Q: The target is a bacterial SRPBCC family protein, possibly a single domain of it: MSAYAFVTRWRIRAPIDAVWAAVFHAERWPEWWPGLQRVEELAAGDGRYLGCGRRFVWKGALPYTLTVEMTTTRVEPPTLLESAATGELVGRGVWRLAPVEGGTSVRYDWNVSPAKRWMRRLDLVARPVFRWNHDVVMRRGERGLKRLLETAASMNRRDDALEKRLWPDAGGEDTQHQGGQHDLGQAAHRDR

The starting minibinder is: MSLSDFPDETDDDFIRMFEELRRLKAEGRLTPSRVRRIVRRFLRKHPEMEPLVEVFVRAVLRLN

Folding the sequences together gives this model.
Amino acid sequence: MSAYAFVTRWRIRAPIDAVWAAVFHAERWPEWWPGLQRVEELAAGDGRYLGCGRRFVWKGALPYTLTVEMTTTRVEPPTLLESAATGELVGRGVWRLAPVEGGTSVRYDWNVSPAKRWMRRLDLVARPVFRWNHDVVMRRGERGLKRLLETAASMNRRDDALEKRLWPDAGGEDTQHQGGQHDLGQAAHRDR
Amino acid sequence: MSLSDFPDETDDDFIRMFEELRRLKAEGRLTPSRVRRIVRRFLRKHPEMEPLVEVFVRAVLRLN
Repeated sequence: MSAYAFVTRWRIRAPIDAVWAAVFHAERWPEWWPGLQRVEELAAGDGRYLGCGRRFVWKGALPYTLTVEMTTTRVEPPTLLESAATGELVGRGVWRLAPVEGGTSVRYDWNVSPAKRWMRRLDLVARPVFRWNHDVVMRRGERGLKRLLETAASMNRRDDALEKRLWPDAGGEDTQHQGGQHDLGQAAHRDR
Repeated sequence: MSLSDFPDETDDDFIRMFEELRRLKAEGRLTPSRVRRIVRRFLRKHPEMEPLVEVFVRAVLRLN
């Protein structure tokens, strides 16, 4: 029997509410997470996505896509998002966010077992390959999220766009400074 | 193409191929010519699997 238990840690130079908004709205991940080919809604959740089921089609380092279906099982804004995984991988993923000096600490726990028999039988070979693939996916996510949230131009766009998408009728006013013109090369990493 | 698109028969053949490769490596008898022969036999039956086989064969060769 095999189980994959992978832990990833990011440090994002952005306020926790901005990081939470990006992580919480998984339907928007293809906008900033390279290698996520699509997200399809399978089931509507309640008003905070609890019980929401989505299918994610990932292209990582492997020559094939990995399809994972995720159902949101726990939401504690702005610090915890937990989902159950089914499909090609079965288990759970847990996002944990905490404020730190200068930004937000992000921890993702990925605890899954493969559904395919060959992956279970060939665990000594499959586990390092799928760890490598997972690390590629997560490094792309880190770069994409930094590109989304850490550049001056991105910070201005982030404040306006994310608040409107997340809380369209919350009544908050967008506050933006039109600061310096930053090199878009930093933003070309799918966000900073 | 998703990994779940492959039939169960392919899974059995894939397992058998890698068990043979692992056994030969553990016995100190794995050679490049044996790898090529074993992999070619699998790919004659399952040619669509070549990119995945390449990744996993390299993984077998790198484990100590």

A: All structures and binding effects here are computed predictions, not laboratory measurements.

Q: What happens in the first round, with proline in place of the binder's Met1, aspartate in place of Ser2 and glutamate in place of Asp11?

A: Predicted affinity rises, making this the running best. Pro1 keeps a backbone hydrogen bond to the target's Thr65, while position 2 switches its hydrogen bonding from the target's Glu88 to Thr65 and Thr67. The longer Glu11 forms its salt bridge with the target's Arg117 instead of Lys116. No single replacement can take the credit.

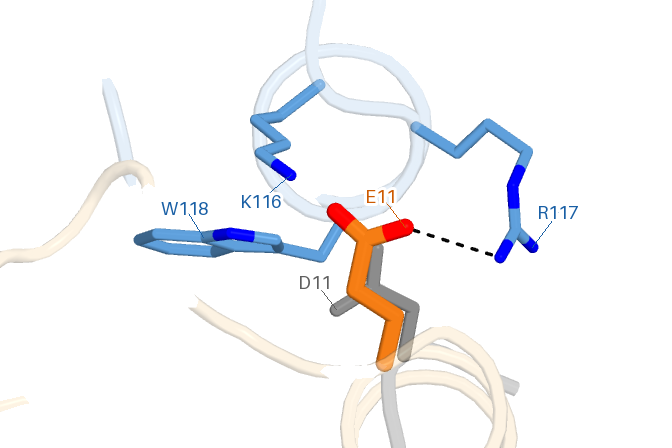
Glutamate (orange) in place of the binder's Asp11 (gray), with the target's Lys116, Arg117 and Trp118 in blue. Each close-up shows one of several predicted models, with close polar atoms joined by dashes; the text goes by what most predictions agree on, which may be fewer bonds.

Q: What about valine in place of Phe14, in the binder's first helix?

A: It comes out behind in the prediction, so Phe14 stays. The ring packs against the target's Trp118 and Leu122, whereas valine reaches only Trp118, probably leaving part of that hydrophobic surface uncovered.

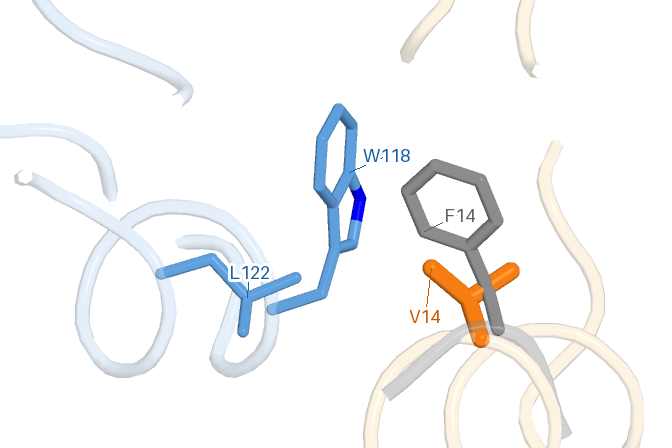
Valine in place of Phe14, beside the target's Trp118 and Leu122.

Q: And glycine in place of Pro51, in the binder's third helix?

A: This is expected to help and is kept. Proline rests against the target's Pro63, while glycine only grazes Pro63 and Tyr64. Reduced contact does not explain the gain, though a more flexible backbone might settle better beside this target loop.

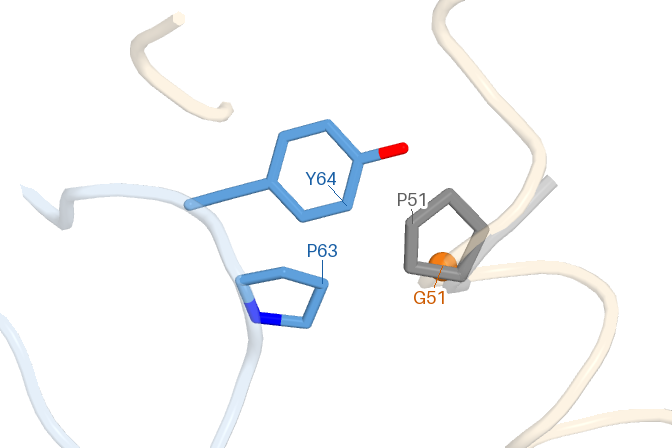
Glycine in place of Pro51, near the target's Pro63 and Tyr64.

Q: How does the binder fare with serine in place of Asp2, arginine in place of Ser4 and methionine in place of Leu52?

A: Predicted affinity falls, and the running best stands. Ser2 lacks aspartate's hydrogen bonds to the target's Thr65 and Thr67, and Met52 keeps the target's Tyr64 but loses Trp118. Arg4 gains a salt bridge to the target's Glu69 yet lies near its like-charged Arg55. Lost contacts or repulsion could be responsible.

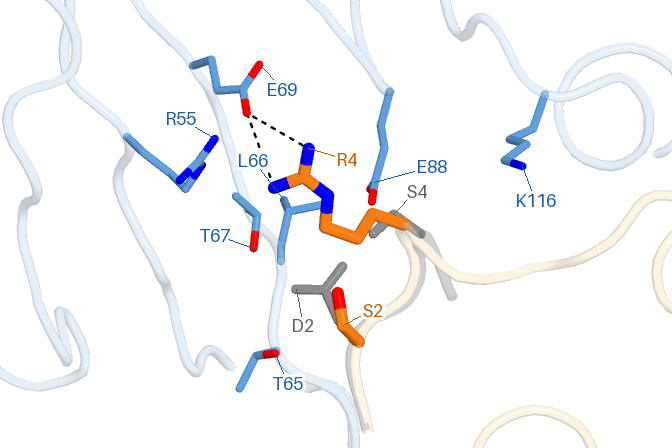
Arginine in place of Ser4 and serine in place of Asp2, with the target's Arg55, Thr65, Thr67, Glu69 and Glu88.

Q: What does leucine in place of the binder's Ser4 do?

A: It comes out ahead in the prediction and joins the running best. In the binder's opening loop, serine touches the target's Glu88 and makes a backbone hydrogen bond to Lys116. Leucine gives up that bond but packs against the target's Leu66, Glu88 and Leu89, suggesting that there is nonpolar surface here to bury.

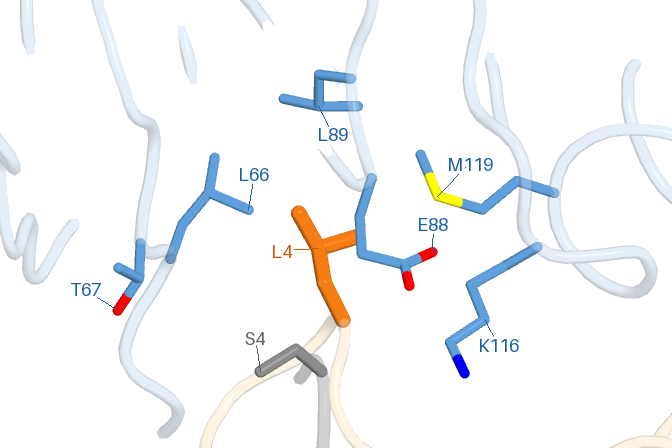
Leucine in place of Ser4, among the target's Leu66, Glu88, Leu89 and Lys116.

Q: And methionine in place of Phe18, in the binder's first helix?

A: Predicted affinity rises, so methionine is carried forward. It retains the target's Leu122 but loses Val125. Elsewhere, the binder's Leu52 and Val55 pick up the target's Leu62 and Trp132, respectively. The flexible side chain may let the third helix seat better.

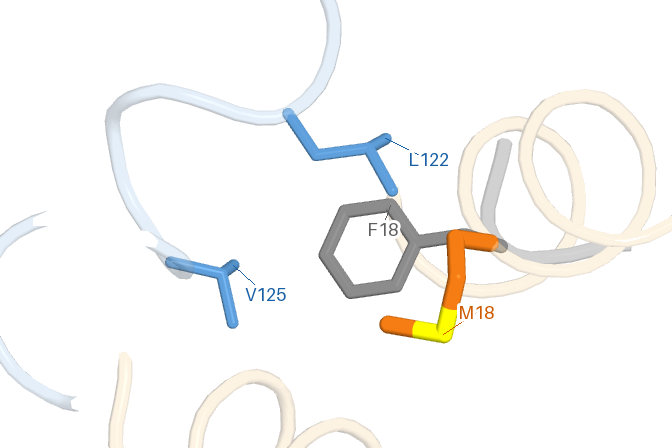
Methionine in place of Phe18, beside the target's Leu122 and Val125.

Q: What comes of leucine in place of Phe6, in the binder's opening loop?

A: The replacement is expected to hurt and is not kept. Position 6 shifts from the target's Tyr64 to Trp118, while the binder's Leu3 loses the target's Leu66 and Trp118. Disturbing that neighbour's packing may be the cost.

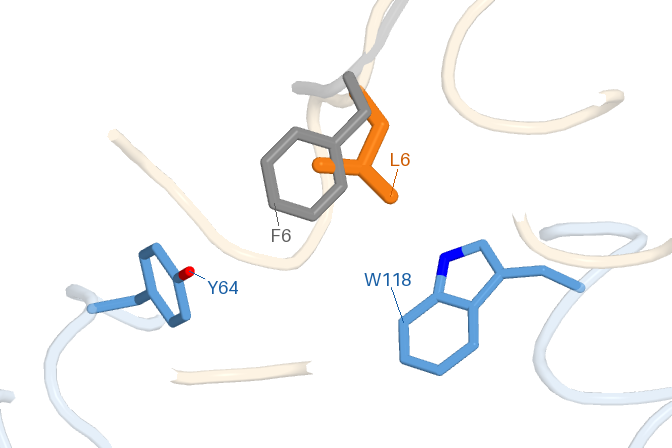
Leucine in place of Phe6, with the target's Tyr64 and Trp118.

Q: Suppose the binder has glutamate in place of Asp8, phenylalanine in place of Met49 and phenylalanine in place of Leu52?

A: That design comes out behind in the prediction and is set aside. Position 8 remains at the fringe of the interface. Positions 49 and 52 lose backbone hydrogen bonds to the target's Tyr64, and Phe52 also loses the target's Leu62. The rings may fit this loop poorly, though neither is tested alone.

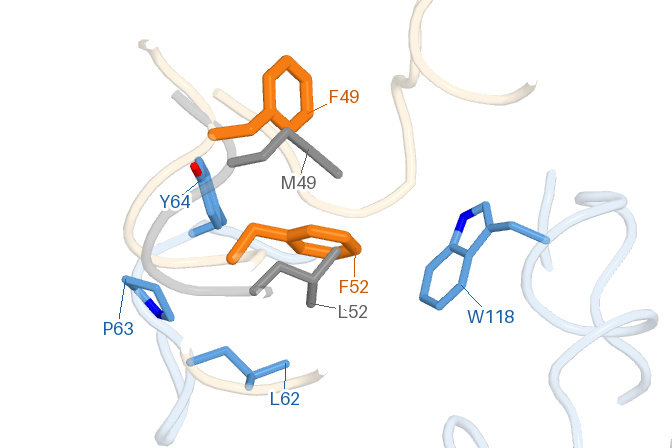
Phenylalanine in place of both Leu52 and Met49, near the target's Leu62, Pro63, Tyr64 and Trp118.

Q: What about glutamate in place of the binder's Leu3 and leucine in place of Phe56?

A: Predicted affinity falls sharply, and neither is kept. The variant cannot be placed reliably, so its contacts are unknown. In the running best, Leu3 sits among the target's Tyr64, Leu66, Trp118 and Phe130, while Phe56 covers the target's Trp118, Val125, Ala126 and Val129. Burying a charge and removing a broad ring are both plausible causes.

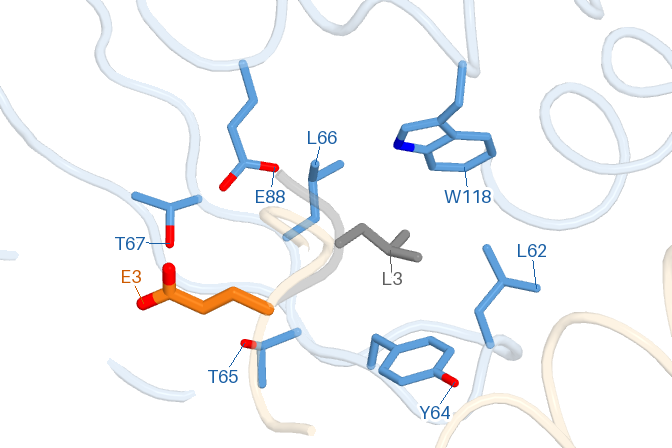
Glutamate in place of Leu3, with the target's Tyr64, Thr65, Leu66 and Trp118.

Q: How does isoleucine in place of Val55 fare, in the binder's third helix?

A: Predicted affinity is about level, so valine remains. Both side chains meet the target's Leu62, Val129 and Trp132, and the extra carbon finds no new partner.

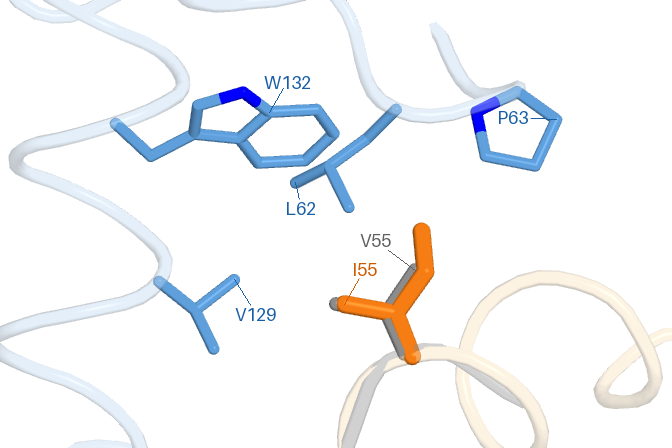
Isoleucine in place of Val55, beside the target's Leu62, Val129 and Trp132.

Q: And leucine in place of the binder's Pro1, tyrosine in place of Ile15 and isoleucine in place of Glu48?

A: The combination comes out far behind in the prediction and is dropped, with no trustworthy bound structure. In the running best, Pro1 and Glu48 make backbone hydrogen bonds to the target's Thr65 and Tyr64, respectively, and Ile15 lies against the target's Arg117, Trp118 and Arg121. Tyrosine might crowd that helix, but the cause is unresolved.

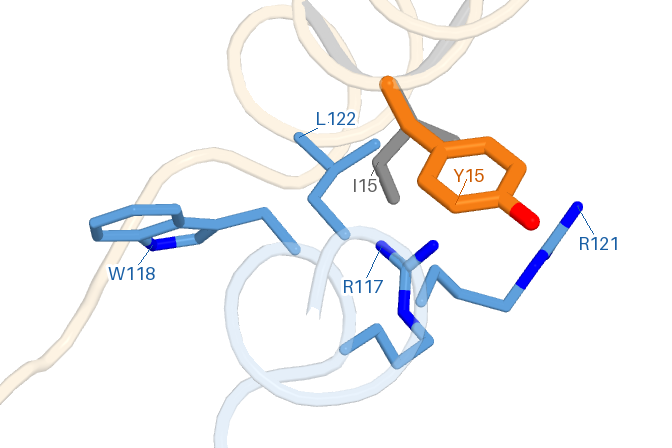
Tyrosine in place of Ile15, overlaid on the earlier design's pose beside the target's Arg117, Trp118 and Arg121.

Q: What follows from lysine in place of the binder's Leu4, methionine in place of Phe6 and glycine in place of Glu11?

A: The prediction is roughly a tie, leaving the running best unchanged. Lys4 keeps the target's Glu88 but loses Leu66 and Lys116, and Gly11 forfeits the salt bridge to the target's Arg117. Met6 reaches the target's Trp118 as well as Tyr64. Gains may offset losses, or the salt bridge may matter little.

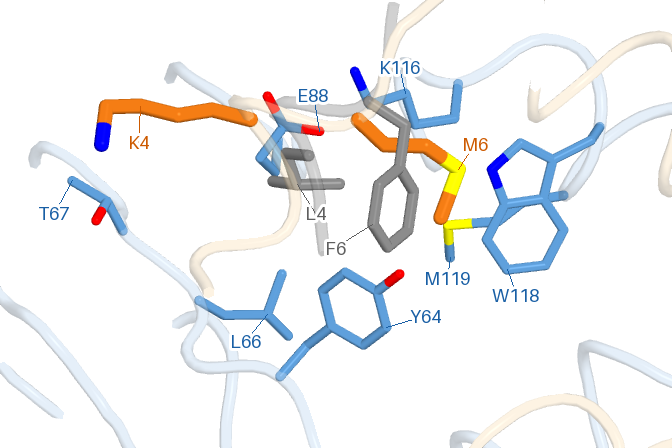
Lysine in place of Leu4 and methionine in place of Phe6, with the target's Tyr64, Leu66, Glu88 and Trp118.

Q: What about a round with isoleucine in place of each of the binder's Leu3, Arg22 and Val55?

A: Together they are expected to help, and all enter the running best. Ile3 adds the target's Leu62 to leucine's partners. Ile22, in the first helix, packs against the target's Val125, which arginine only brushes, and Ile55 adds the target's Pro63. Since Ile55 alone makes little difference, the gain probably involves the other replacements.

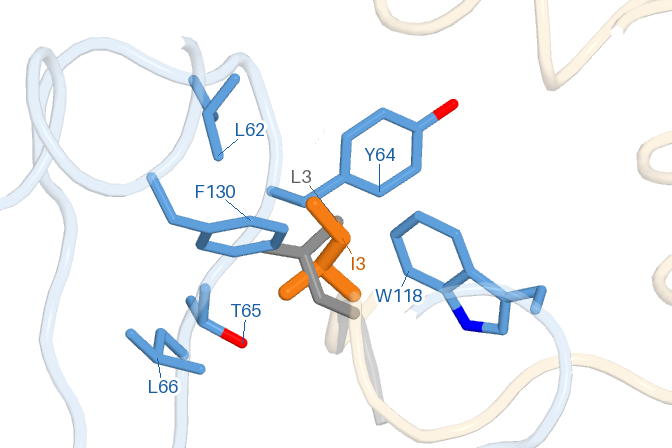
Isoleucine in place of Leu3, among the target's Leu62, Tyr64, Leu66, Trp118 and Phe130.

Q: And leucine in place of the binder's Phe6, now with valine in place of Ile15?

A: Predicted affinity rises, and both are kept. Position 6 moves from the target's Trp118 to Tyr64, the reverse of its earlier shift. Val15 keeps the target's Trp118 and Arg121 but releases Arg117, and the binder's Glu11 pairs with the target's Lys116. Leu6 alone is unfavourable in the earlier design, so either valine or the changed surroundings may make the difference.

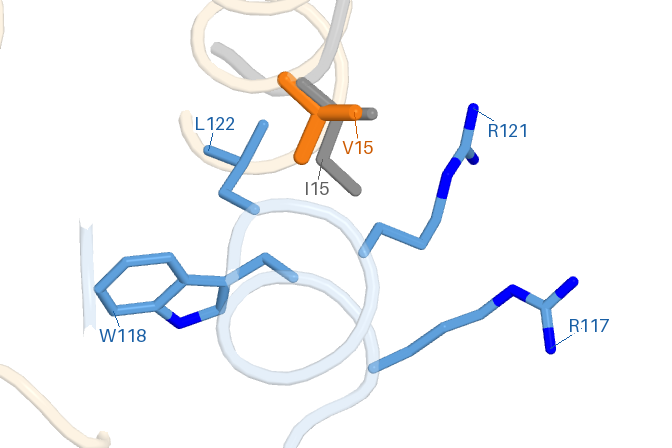
Valine in place of Ile15, beside the target's Arg117, Trp118 and Arg121.

Q: How does the binder do with glutamine in place of Glu11, isoleucine in place of Val15 and lysine in place of Met49?

A: This is expected to hurt badly and is discarded, with no dependable picture of the complex. Glutamine cannot keep Glu11's salt bridge to the target's Lys116, and lysine adds charge where Met49 skims the target's Tyr64. Yet earlier designs tolerate Gly11 and Ile15, so the old contacts do not explain so large a drop.

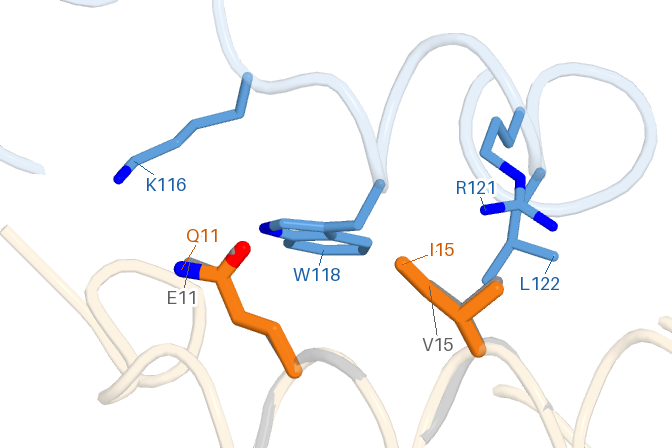
Isoleucine in place of Val15 and glutamine in place of Glu11, overlaid on the earlier design's pose near the target's Lys116, Trp118 and Arg121.

Q: What about leucine in place of the binder's Ile55 and glutamate in place of Leu63?

A: Predicted affinity falls steeply, so neither stays. Leu55 holds the target's Trp132 but loses Leu62 and Val129. Near the binder's tail, Glu63 scarcely reaches the target's Leu124 and Val125, which leucine covers. Both replacements strip away hydrophobic packing, the likely reason.

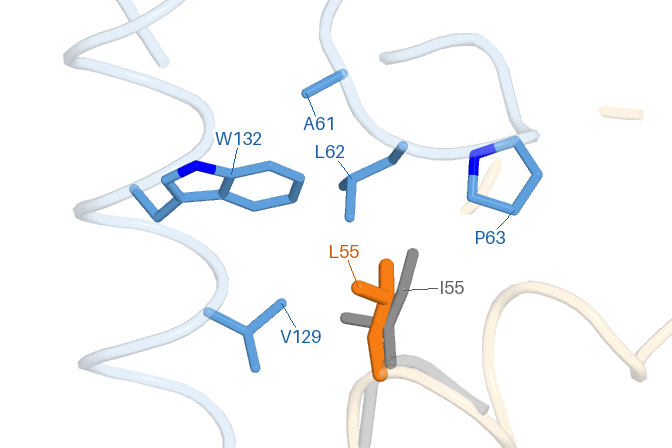
Leucine in place of Ile55, with the target's Leu62, Val129 and Trp132.

Q: And phenylalanine in place of the binder's Ile3, valine in place of Phe56 and phenylalanine in place of Val60?

A: This comes out far behind in the prediction, and the running best holds. How the variant would sit is uncertain. A ring may overfill Ile3's niche by the target's Tyr64 and Phe130, while valine may be too small to span the target's Trp118 and Val129 as Phe56 does. Val60 only skirts the target's Val125, and its replacement's share is unknown.

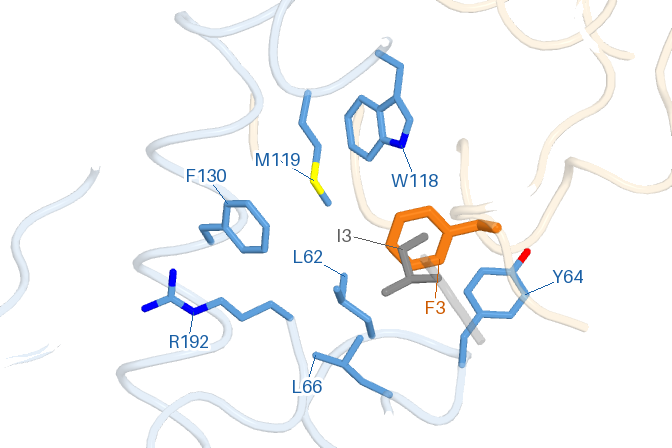
Phenylalanine in place of Ile3, among the target's Tyr64, Leu66, Trp118 and Phe130.

Q: Which design is best overall?

A: The one from the round that pairs Leu6 with Val15, which comes out far ahead of the start in the prediction and has a confidently modelled interface: PDILDLPDETEDDFVRMMEELIRLKAEGRLTPSRVRRIVRRFLRKHPEMEGLVEIFVRAVLRLN

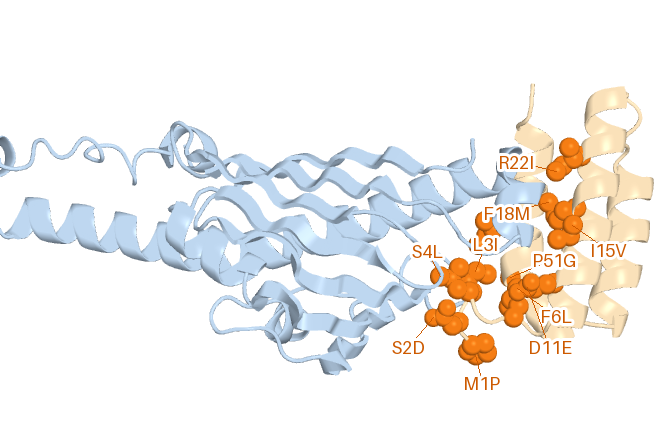
The final complex, with the target pale blue, the binder pale orange and side chains that differ from the start as orange spheres.

Q: What does this target want from a binder?

A: The predictions favor hydrophobic coverage of the target's Tyr64 and Leu66 and its helical surface from Trp118 to Trp132. In the binder's opening loop, that means isoleucine or leucine at position 3 and leucine at 4, alongside hydrogen bonds from Asp2 and the backbone to the target's Thr65 and Thr67.

On the binder's first helix, they favor a ring at 14, a compact branched side chain at 15, flexible methionine at 18 and nonpolar isoleucine at 22. Further along, they favor glycine at 51, leucine at 52, valine or isoleucine at 55, phenylalanine at 56 and leucine at 63. The binder's Glu11 and Glu19 pair with the target's Lys116 and Arg121, though the value of those salt bridges is unclear.

The predictions argue against shrinking the binder's Phe14 to valine. With less certainty, because these replacements come in groups, they also argue against charge at 3 or 63, a smaller side chain at 56, leucine at 55 and bulky rings at 3, 15 or 52.